A tryptophan in a loop between helices is the most distinctive residue of this site on the YdhG-like domain-containing protein. Beside it lie exposed backbone and a helix whose face runs from aromatic residues and glycines to charged side chains. The starting design, a 91-residue minibinder, covers this surface mainly with its second and third helices. All effects described here are calculated at the interface of predicted structures, so neither structures nor outcomes are measured.

Target sequence: MFQDSTIRKSLDQYIQRRILEIPTEIKQTFPAIKQIWKCKDESDFLYGYYVGKIEEGALHYLLKATRASAGGYVDTFEIRGIIETHKRDLQEAIKSAIN

Starting binder: SYRLTGEERRLVDEFVDRLVPIFVERGLRQGENDGQIPYLFHEYAFPLWQLLLAEAGGDSDEADAVADAVWDIAWLPFLRRFYRVREAQAQ

A model of the two together, with the target as the first chain:
Amino acid sequence: MFQDSTIRKSLDQYIQRRILEIPTEIKQTFPAIKQIWKCKDESDFLYGYYVGKIEEGALHYLLKATRASAGGYVDTFEIRGIIETHKRDLQEAIKSAIN
Amino acid sequence: SYRLTGEERRLVDEFVDRLVPIFVERGLRQGENDGQIPYLFHEYAFPLWQLLLAEAGGDSDEADAVADAVWDIAWLPFLRRFYRVREAQAQ
């Protein structure tokens, strides 16, 4: 678990910002994805898509913030746990774009 | 936006070609656990993204652009190739 409250606050703000961008991104990109991949459960697909994308961006953000050029380690289980605290907002952003 | 060099593009193409059999071998398929496909793609793609960022000089200002370029160039070709393999196996 991240003990630095400043880093934790910055990560939460990063995640919130990415979630706010989701409805626009879905409307711009998901029609093309649907031509390629025929989902049974579109909400599940998009949830997995954005959790993965946000996790990747969060890892990058933390590596920059901790000066990872010094070989810093970032625990992906902790990042997943933090993203999970935003699950409701993430699900709502997806629902708002596909309905 | 960041433009990949010919060699960087070749690395991305090779990554995509190697990834499809891995997903097939794991039994991943359309219609079951739809979210697992894009999620795992990100997990496998992260080392490639870090490699390309390091080759770009590691500048934090370009990190988002490199990530976007990898995503835009790798994701749709991967999804298209994986779908073709799965569709052919269903025949």

Each round makes substitutions in the incumbent, the best binder so far, and is compared with it.

## Round 1: positions 39 and 76

Tyr39Gln/Leu76Phe ranks far worse than the start. In helix 2, binder Tyr39 lies over target Gly48, Val51 and Gly52 and hydrogen-bonds to Glu55 and Arg80, while Leu76 in helix 3 only grazes target Ile33 and Ile36. The variant cannot be placed reliably. Losing a flat ring over the glycines is a plausible cause, but neither substitution is tested alone.

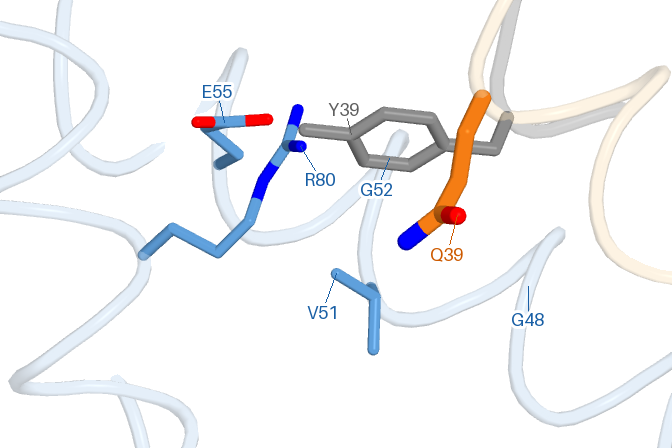
Tyr39Gln, with the old side chain in gray, the new in orange, and target Gly48, Val51, Gly52, Glu55 and Arg80 in blue. Throughout, dashed lines are the polar contacts of just the one model drawn; the description keeps to bonds found in a majority of the models.

## Round 2: positions 34 and 43

Asp34Thr/Glu43Leu is strongly disfavored by the calculation and yields no dependable complex. In the incumbent's helix 2, Asp34 hydrogen-bonds to the backbone of target Lys40 and Asp41, and Glu43 forms a salt bridge with target Arg80. A carboxylate suits exposed backbone amides, and branched, neutral threonine may be a poor replacement.

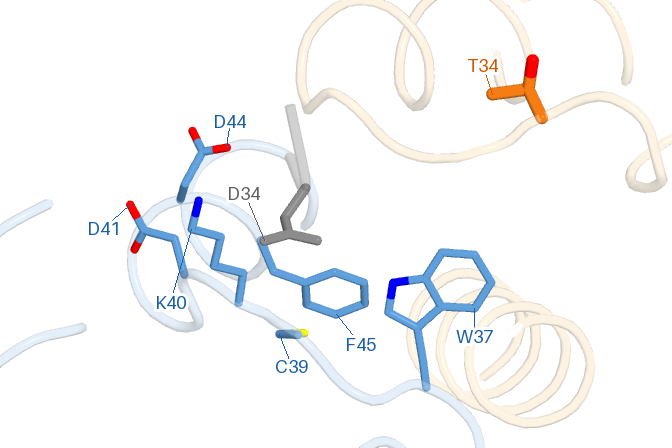
Asp34Thr, overlaid on the incumbent's pose, near target Cys39, Lys40, Asp41 and Phe45.

## Round 3: positions 34 and 60

Asp34Trp/Ser60Lys brings a large predicted loss, with the binder's placement uncertain. Tryptophan puts a bulky ring where the small carboxylate meets the target backbone. Ser60, in a binder loop, touches target Lys64, so lysine there could add repulsion. Either substitution may be responsible.

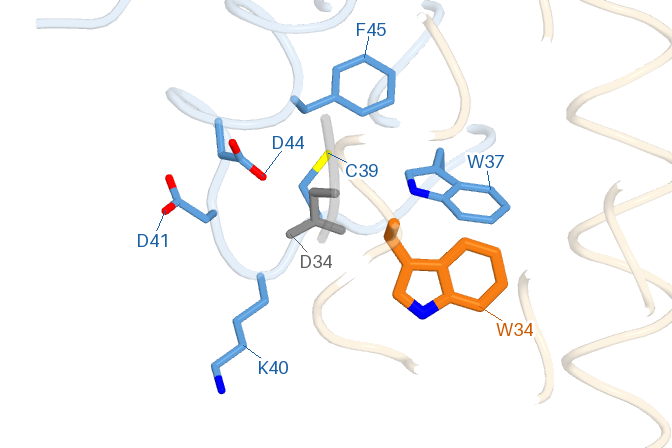
Asp34Trp, overlaid on the incumbent's pose, near target Trp37, Cys39, Lys40 and Asp41.

## Round 4: positions 49 and 83

Trp49Arg/Tyr83Arg ranks better and becomes the incumbent. In helix 2, binder Arg49 keeps the tryptophan's contact with target His60 and adds a salt bridge to Glu56. In helix 3, binder Arg83 still rests against target Trp37 and now also reaches Ile36, hydrogen-bonding to its backbone. Arginine's long stem and polar tip seem to suit both places, although binder Gln30 loses its hydrogen bond to the backbone of target Lys38.

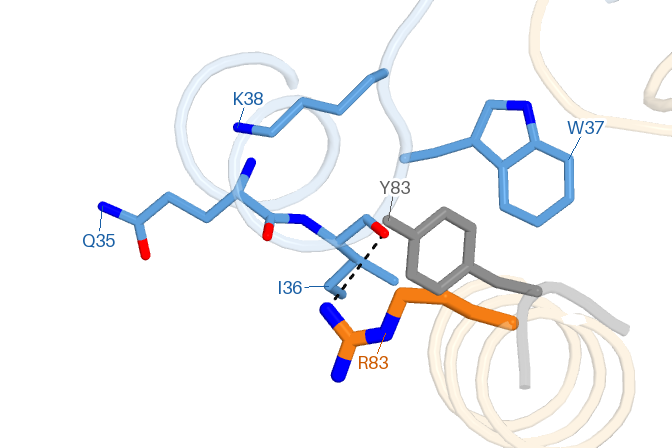
Tyr83Arg beside target Gln35, Ile36, Trp37 and Lys38.

## Round 5: position 43

Glu43Leu alone is a predicted gain and is carried forward. The salt bridge to target Arg80 disappears and leucine finds no consistent partner, so the local contacts do not explain the improvement. The result does point to Asp34Thr as the likelier cause of the loss in round 2.

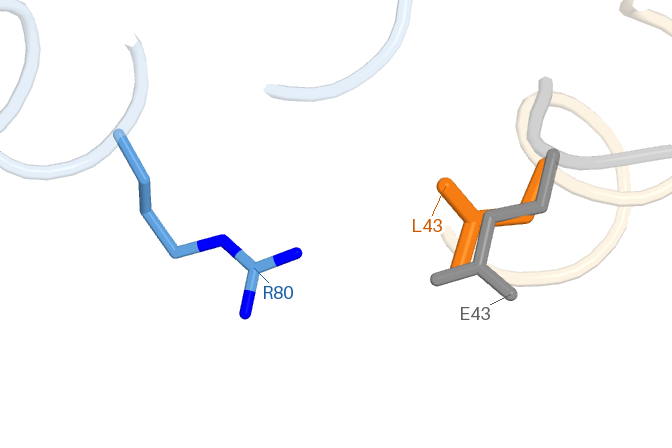
Glu43Leu with target Arg80.

## Round 6: positions 30, 38 and 75

Gln30Ala/Pro38Val/Trp75Phe is predicted to bind far worse. In the incumbent, loop residue Gln30 touches target Trp37 and Lys38, Pro38 in helix 2 nestles against target Phe45, Gly48 and Tyr49, and Trp75 in helix 3 meets target Ile33, Phe45 and Tyr49. With all three changed and no trustworthy structure, the cause stays open.

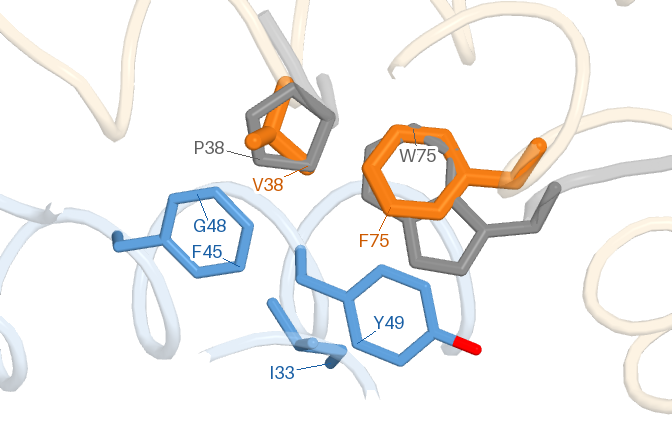
Pro38Val and Trp75Phe with target Ile33, Phe45, Gly48 and Tyr49.

## Round 7: positions 30, 38 and 71

Gln30Asp/Pro38Phe/Trp71Phe ranks far below the incumbent. Binder Asp30 keeps target Trp37 but loses Lys38, and binder Phe38 keeps target Phe45 and Tyr49 but loses Gly48. In helix 3, binder Phe71 gives up the tryptophan's contact with target Tyr49. Binder Asp34 also loses its hydrogen bond to target Asp41, suggesting that the start of helix 2 sits differently.

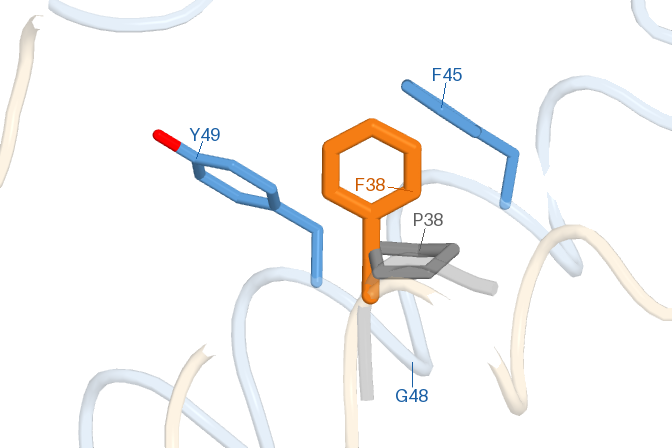
Pro38Phe against target Phe45, Gly48 and Tyr49.

## Round 8: positions 38 and 42

The calculation heavily disfavors Pro38Phe/His42Glu and finds no convincing arrangement for it. Binder His42, a turn beyond Pro38, lies against target Gly52 and Glu56. Glutamate would bring like charges together there, while phenylalanine may be too large for the space proline fills.

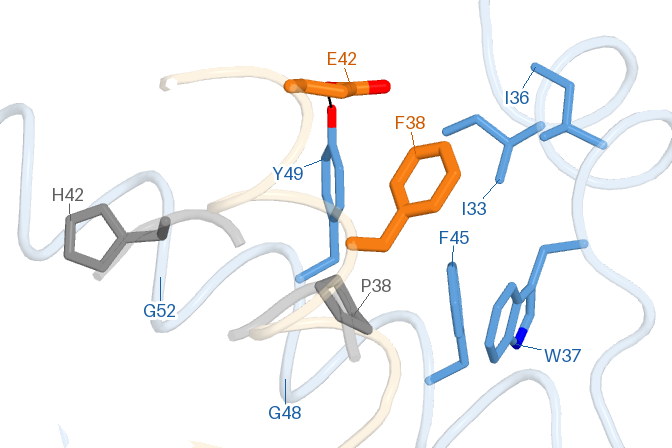
Pro38Phe/His42Glu with target Trp37, Phe45, Gly48, Tyr49 and Gly52.

## Round 9: position 30

Gln30Arg ranks worse. Arginine touches target Trp37 and Lys38 just as glutamine does, so the contacts leave the loss unexplained. A positive charge beside that lysine may contribute.

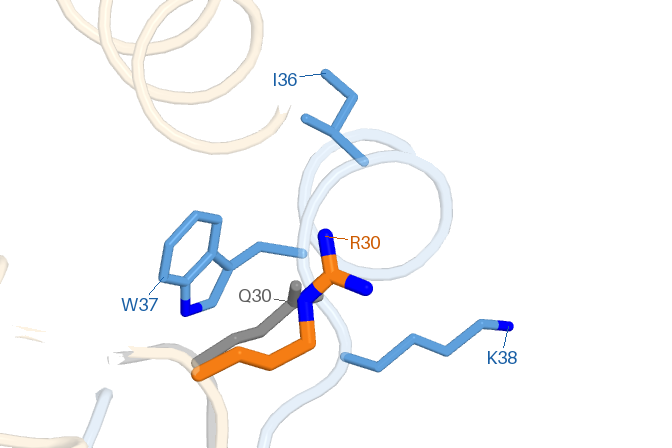
Gln30Arg beside target Ile36, Trp37 and Lys38.

## Round 10: positions 30 and 38

Gln30Glu/Pro38Val gives a large predicted loss and no reliable pose. Glutamate could in principle complement target Lys38. Pro38Val, shared with round 6, is a natural suspect, since a branched side chain may fit poorly over target Gly48, but it is not isolated.

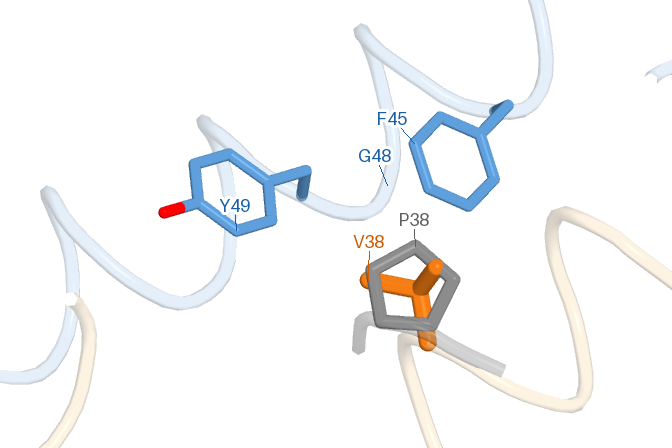
Pro38Val against target Phe45, Gly48 and Tyr49.

## Round 11: positions 38 and 42

Pro38Trp/His42Asn is expected to bind far worse, and its placement is unresolved. Both binder positions face target glycines, Gly48 and Gly52, which let the helices approach closely. Tryptophan may wedge them apart, and asparagine offers less packing surface than histidine.

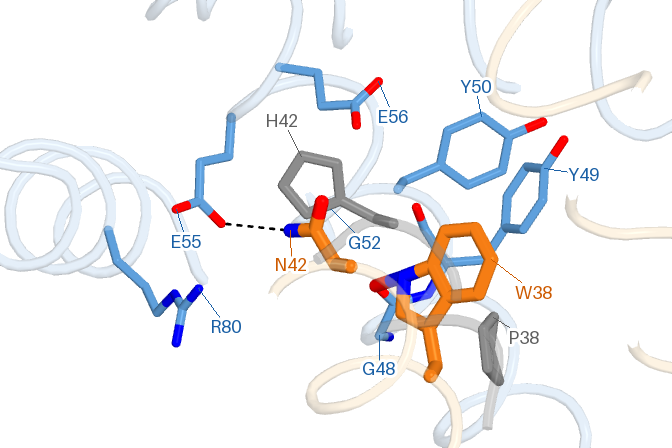
Pro38Trp/His42Asn with target Gly48, Tyr49, Gly52, Glu55 and Glu56.

## Round 12: positions 30, 31 and 75

Gln30Pro/Gly31Leu/Trp75Phe ranks far better and takes over as the incumbent. In the binder loop, Pro30 retains contact with target Trp37, while Leu31 packs against target Lys38 and Cys39, a stretch that glycine hardly reaches. Binder Phe75 keeps the tryptophan's partners, target Ile33, Phe45 and Tyr49. A stiffer loop with more nonpolar surface could explain the gain, though the credit belongs to the set.

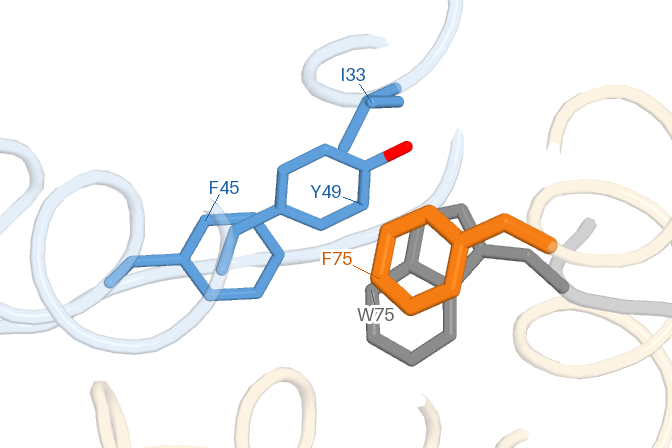
Trp75Phe among target Ile33, Phe45 and Tyr49.

## Round 13: positions 34 and 35

Asp34Glu/Gly35Ala is strongly disfavored by the calculation. Binder Glu34 preserves the hydrogen bonds to the backbone of target Lys40 and Asp41 but no longer touches Asp44 or Phe45. Binder Ala35 contacts target Asp44 without the backbone hydrogen bond that glycine makes. Each substitution adds only one carbon, which suggests there is very little spare room here.

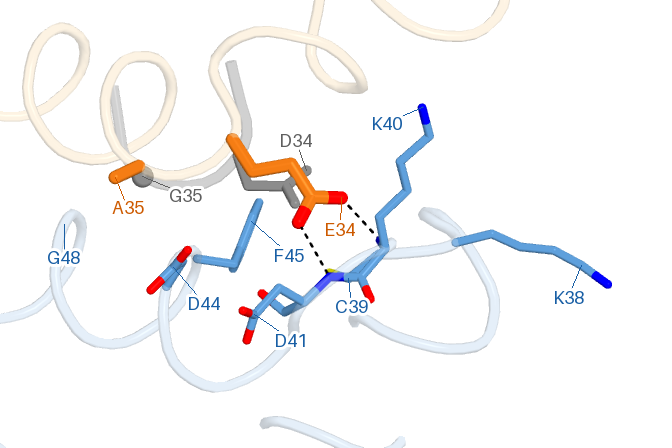
Asp34Glu/Gly35Ala with target Cys39, Lys40, Asp41, Asp44 and Phe45.

## Round 14: positions 42, 53 and 83

His42Ser/Leu53Glu/Arg83Glu produces a large predicted loss. Binder His42 now spans target Tyr49, Gly52 and Lys53, whereas serine reaches only Gly52. Binder Glu83 keeps target Trp37 but loses Ile36, including the backbone hydrogen bond, which a carboxylate cannot donate. A new salt bridge from binder Glu53 to target Lys64 apparently does not compensate.

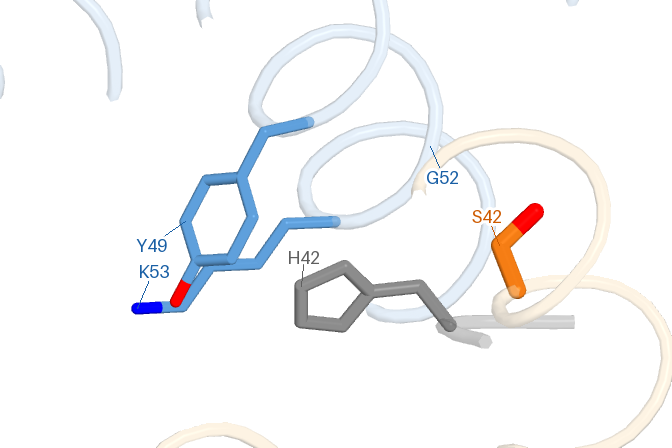
His42Ser facing target Tyr49, Gly52 and Lys53.

## Round 15: positions 31, 42 and 64

Leu31Gly/His42Phe/Asp64Glu ranks worse. Restoring glycine removes the binder loop's packing against target Lys38 and Cys39. Binder Phe42 keeps the histidine's neighbors, and Glu64 in helix 3 keeps the hydrogen bond to target His60 and salt bridge to Lys64. The missing leucine is the most visible difference, but it need not be the cause.

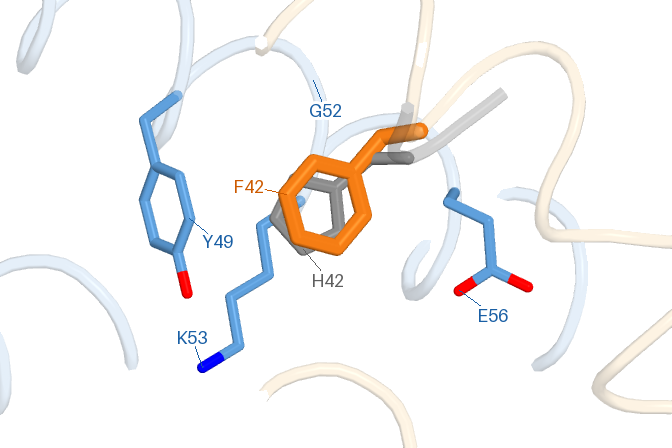
His42Phe with target Tyr49, Gly52, Lys53 and Glu56.

## Round 16: position 50

Gln50Gly is predicted to bind far worse, with no credible complex. Binder Gln50 only brushes target His60, so direct contact explains little. Glycine is a poor helix former and may destabilize helix 2, which carries much of the interface.

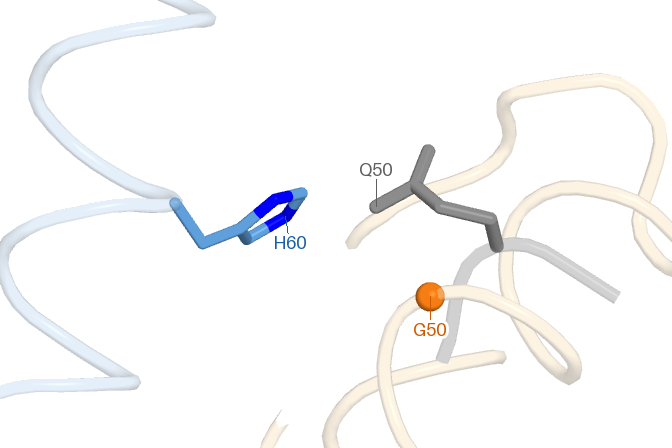
Gln50Gly, overlaid on the incumbent's pose, near target His60.

## Round 17: position 42

His42Phe alone is disfavored by the calculation, so it may account for some or all of the loss in round 15. Both rings contact target Tyr49, Gly52 and Lys53, leaving no clear local explanation. Elsewhere, binder Pro30 loses its packing against target Trp37, hinting that the larger ring shifts the binder.

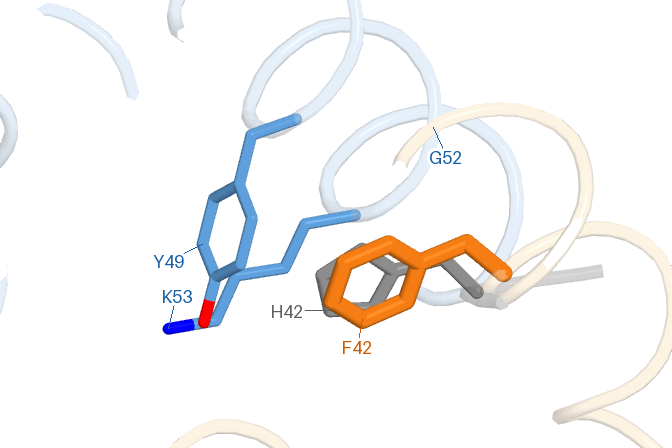
His42Phe facing target Tyr49, Gly52 and Lys53.

## Round 18: position 53

Leu53Val ranks far worse, even though valine packs against target His60, which leucine scarcely reaches. Elsewhere some contacts form and others break, including the backbone hydrogen bond from binder Asp59 to target Lys64. The contacts give no clear reason, though valine's branching near the backbone may suit helix 2 poorly.

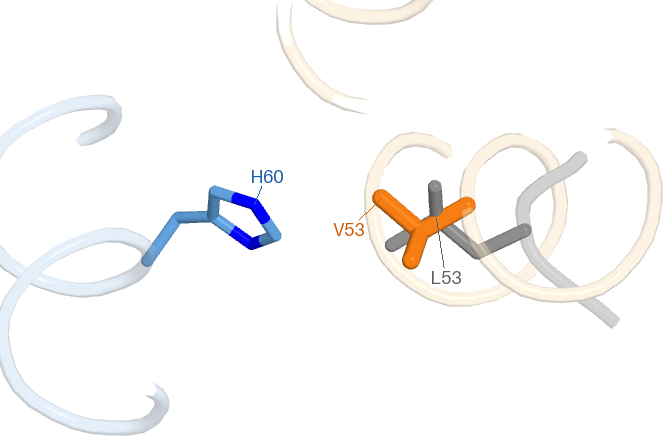
Leu53Val beside target His60.

## Round 19: positions 71 and 76

Trp71Ile/Leu76Phe is favored by the calculation and is kept. Binder Trp71 has no stable target partner by this stage, and isoleucine only grazes target Glu56. Binder Phe76 meets target Ala32, Ile33 and Ile36 as leucine does, perhaps filling that nonpolar patch more fully. Neither substitution is isolated, but the tolerance for Phe76 makes Tyr39Gln the likelier problem in round 1.

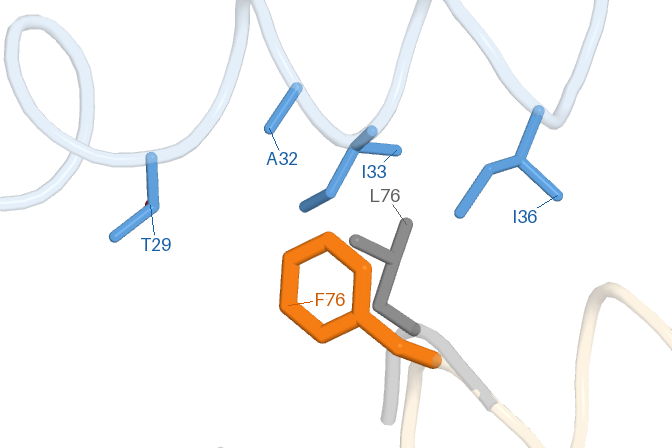
Leu76Phe against target Thr29, Ala32, Ile33 and Ile36.

## What the predictions favor

The best design overall comes from round 19. It carries Gln30Pro/Gly31Leu/Glu43Leu/Trp49Arg/Trp71Ile/Trp75Phe/Leu76Phe/Tyr83Arg, ranks far better than the start, and has a confidently predicted interface.

Final binder: SYRLTGEERRLVDEFVDRLVPIFVERGLRPLENDGQIPYLFHLYAFPLRQLLLAEAGGDSDEADAVADAVIDIAFFPFLRRFRRVREAQAQ

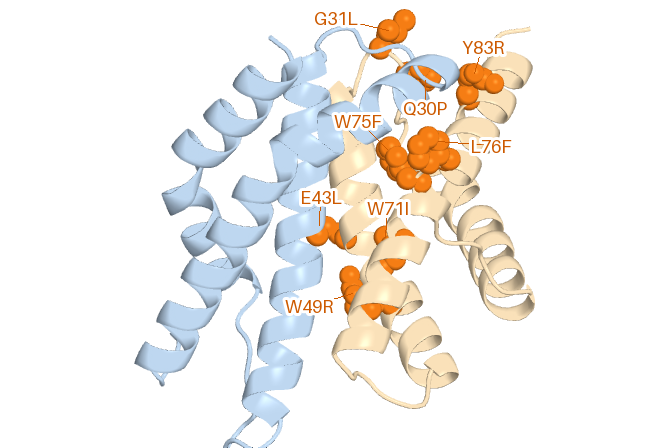
The final complex, with the target in pale blue, the binder in pale orange, and side chains that differ from the start as orange spheres.

The predictions favor a close fit along binder helix 2: Asp34 against the backbone of the target loop, Gly35 beside target Asp44, and Pro38, Tyr39 and His42 over the surface around target Gly48 and Gly52. Every variant altering these positions ranks worse, although only His42 is changed alone. At binder position 43, leucine is preferred to glutamate despite the lost salt bridge.

Around this core, the favored designs supply nonpolar packing, with binder Pro30 and Leu31 on the target loop, Phe75 and Phe76 around target Ile33, and binder Ile37, Leu79 and Phe82 against target Trp37. Arginines at binder positions 49 and 83, favored as a pair, reach target Glu56 and the Ile36 backbone. Binder aspartates complement target Lys53, Lys64 and Arg67.

The calculations argue against extra bulk at binder positions 34, 35 and 38, arginine at 30, and phenylalanine at 42. They also disfavor glycine at 50 and valine at 53, both weaker helix formers, even though the residues they replace have little contact with the target.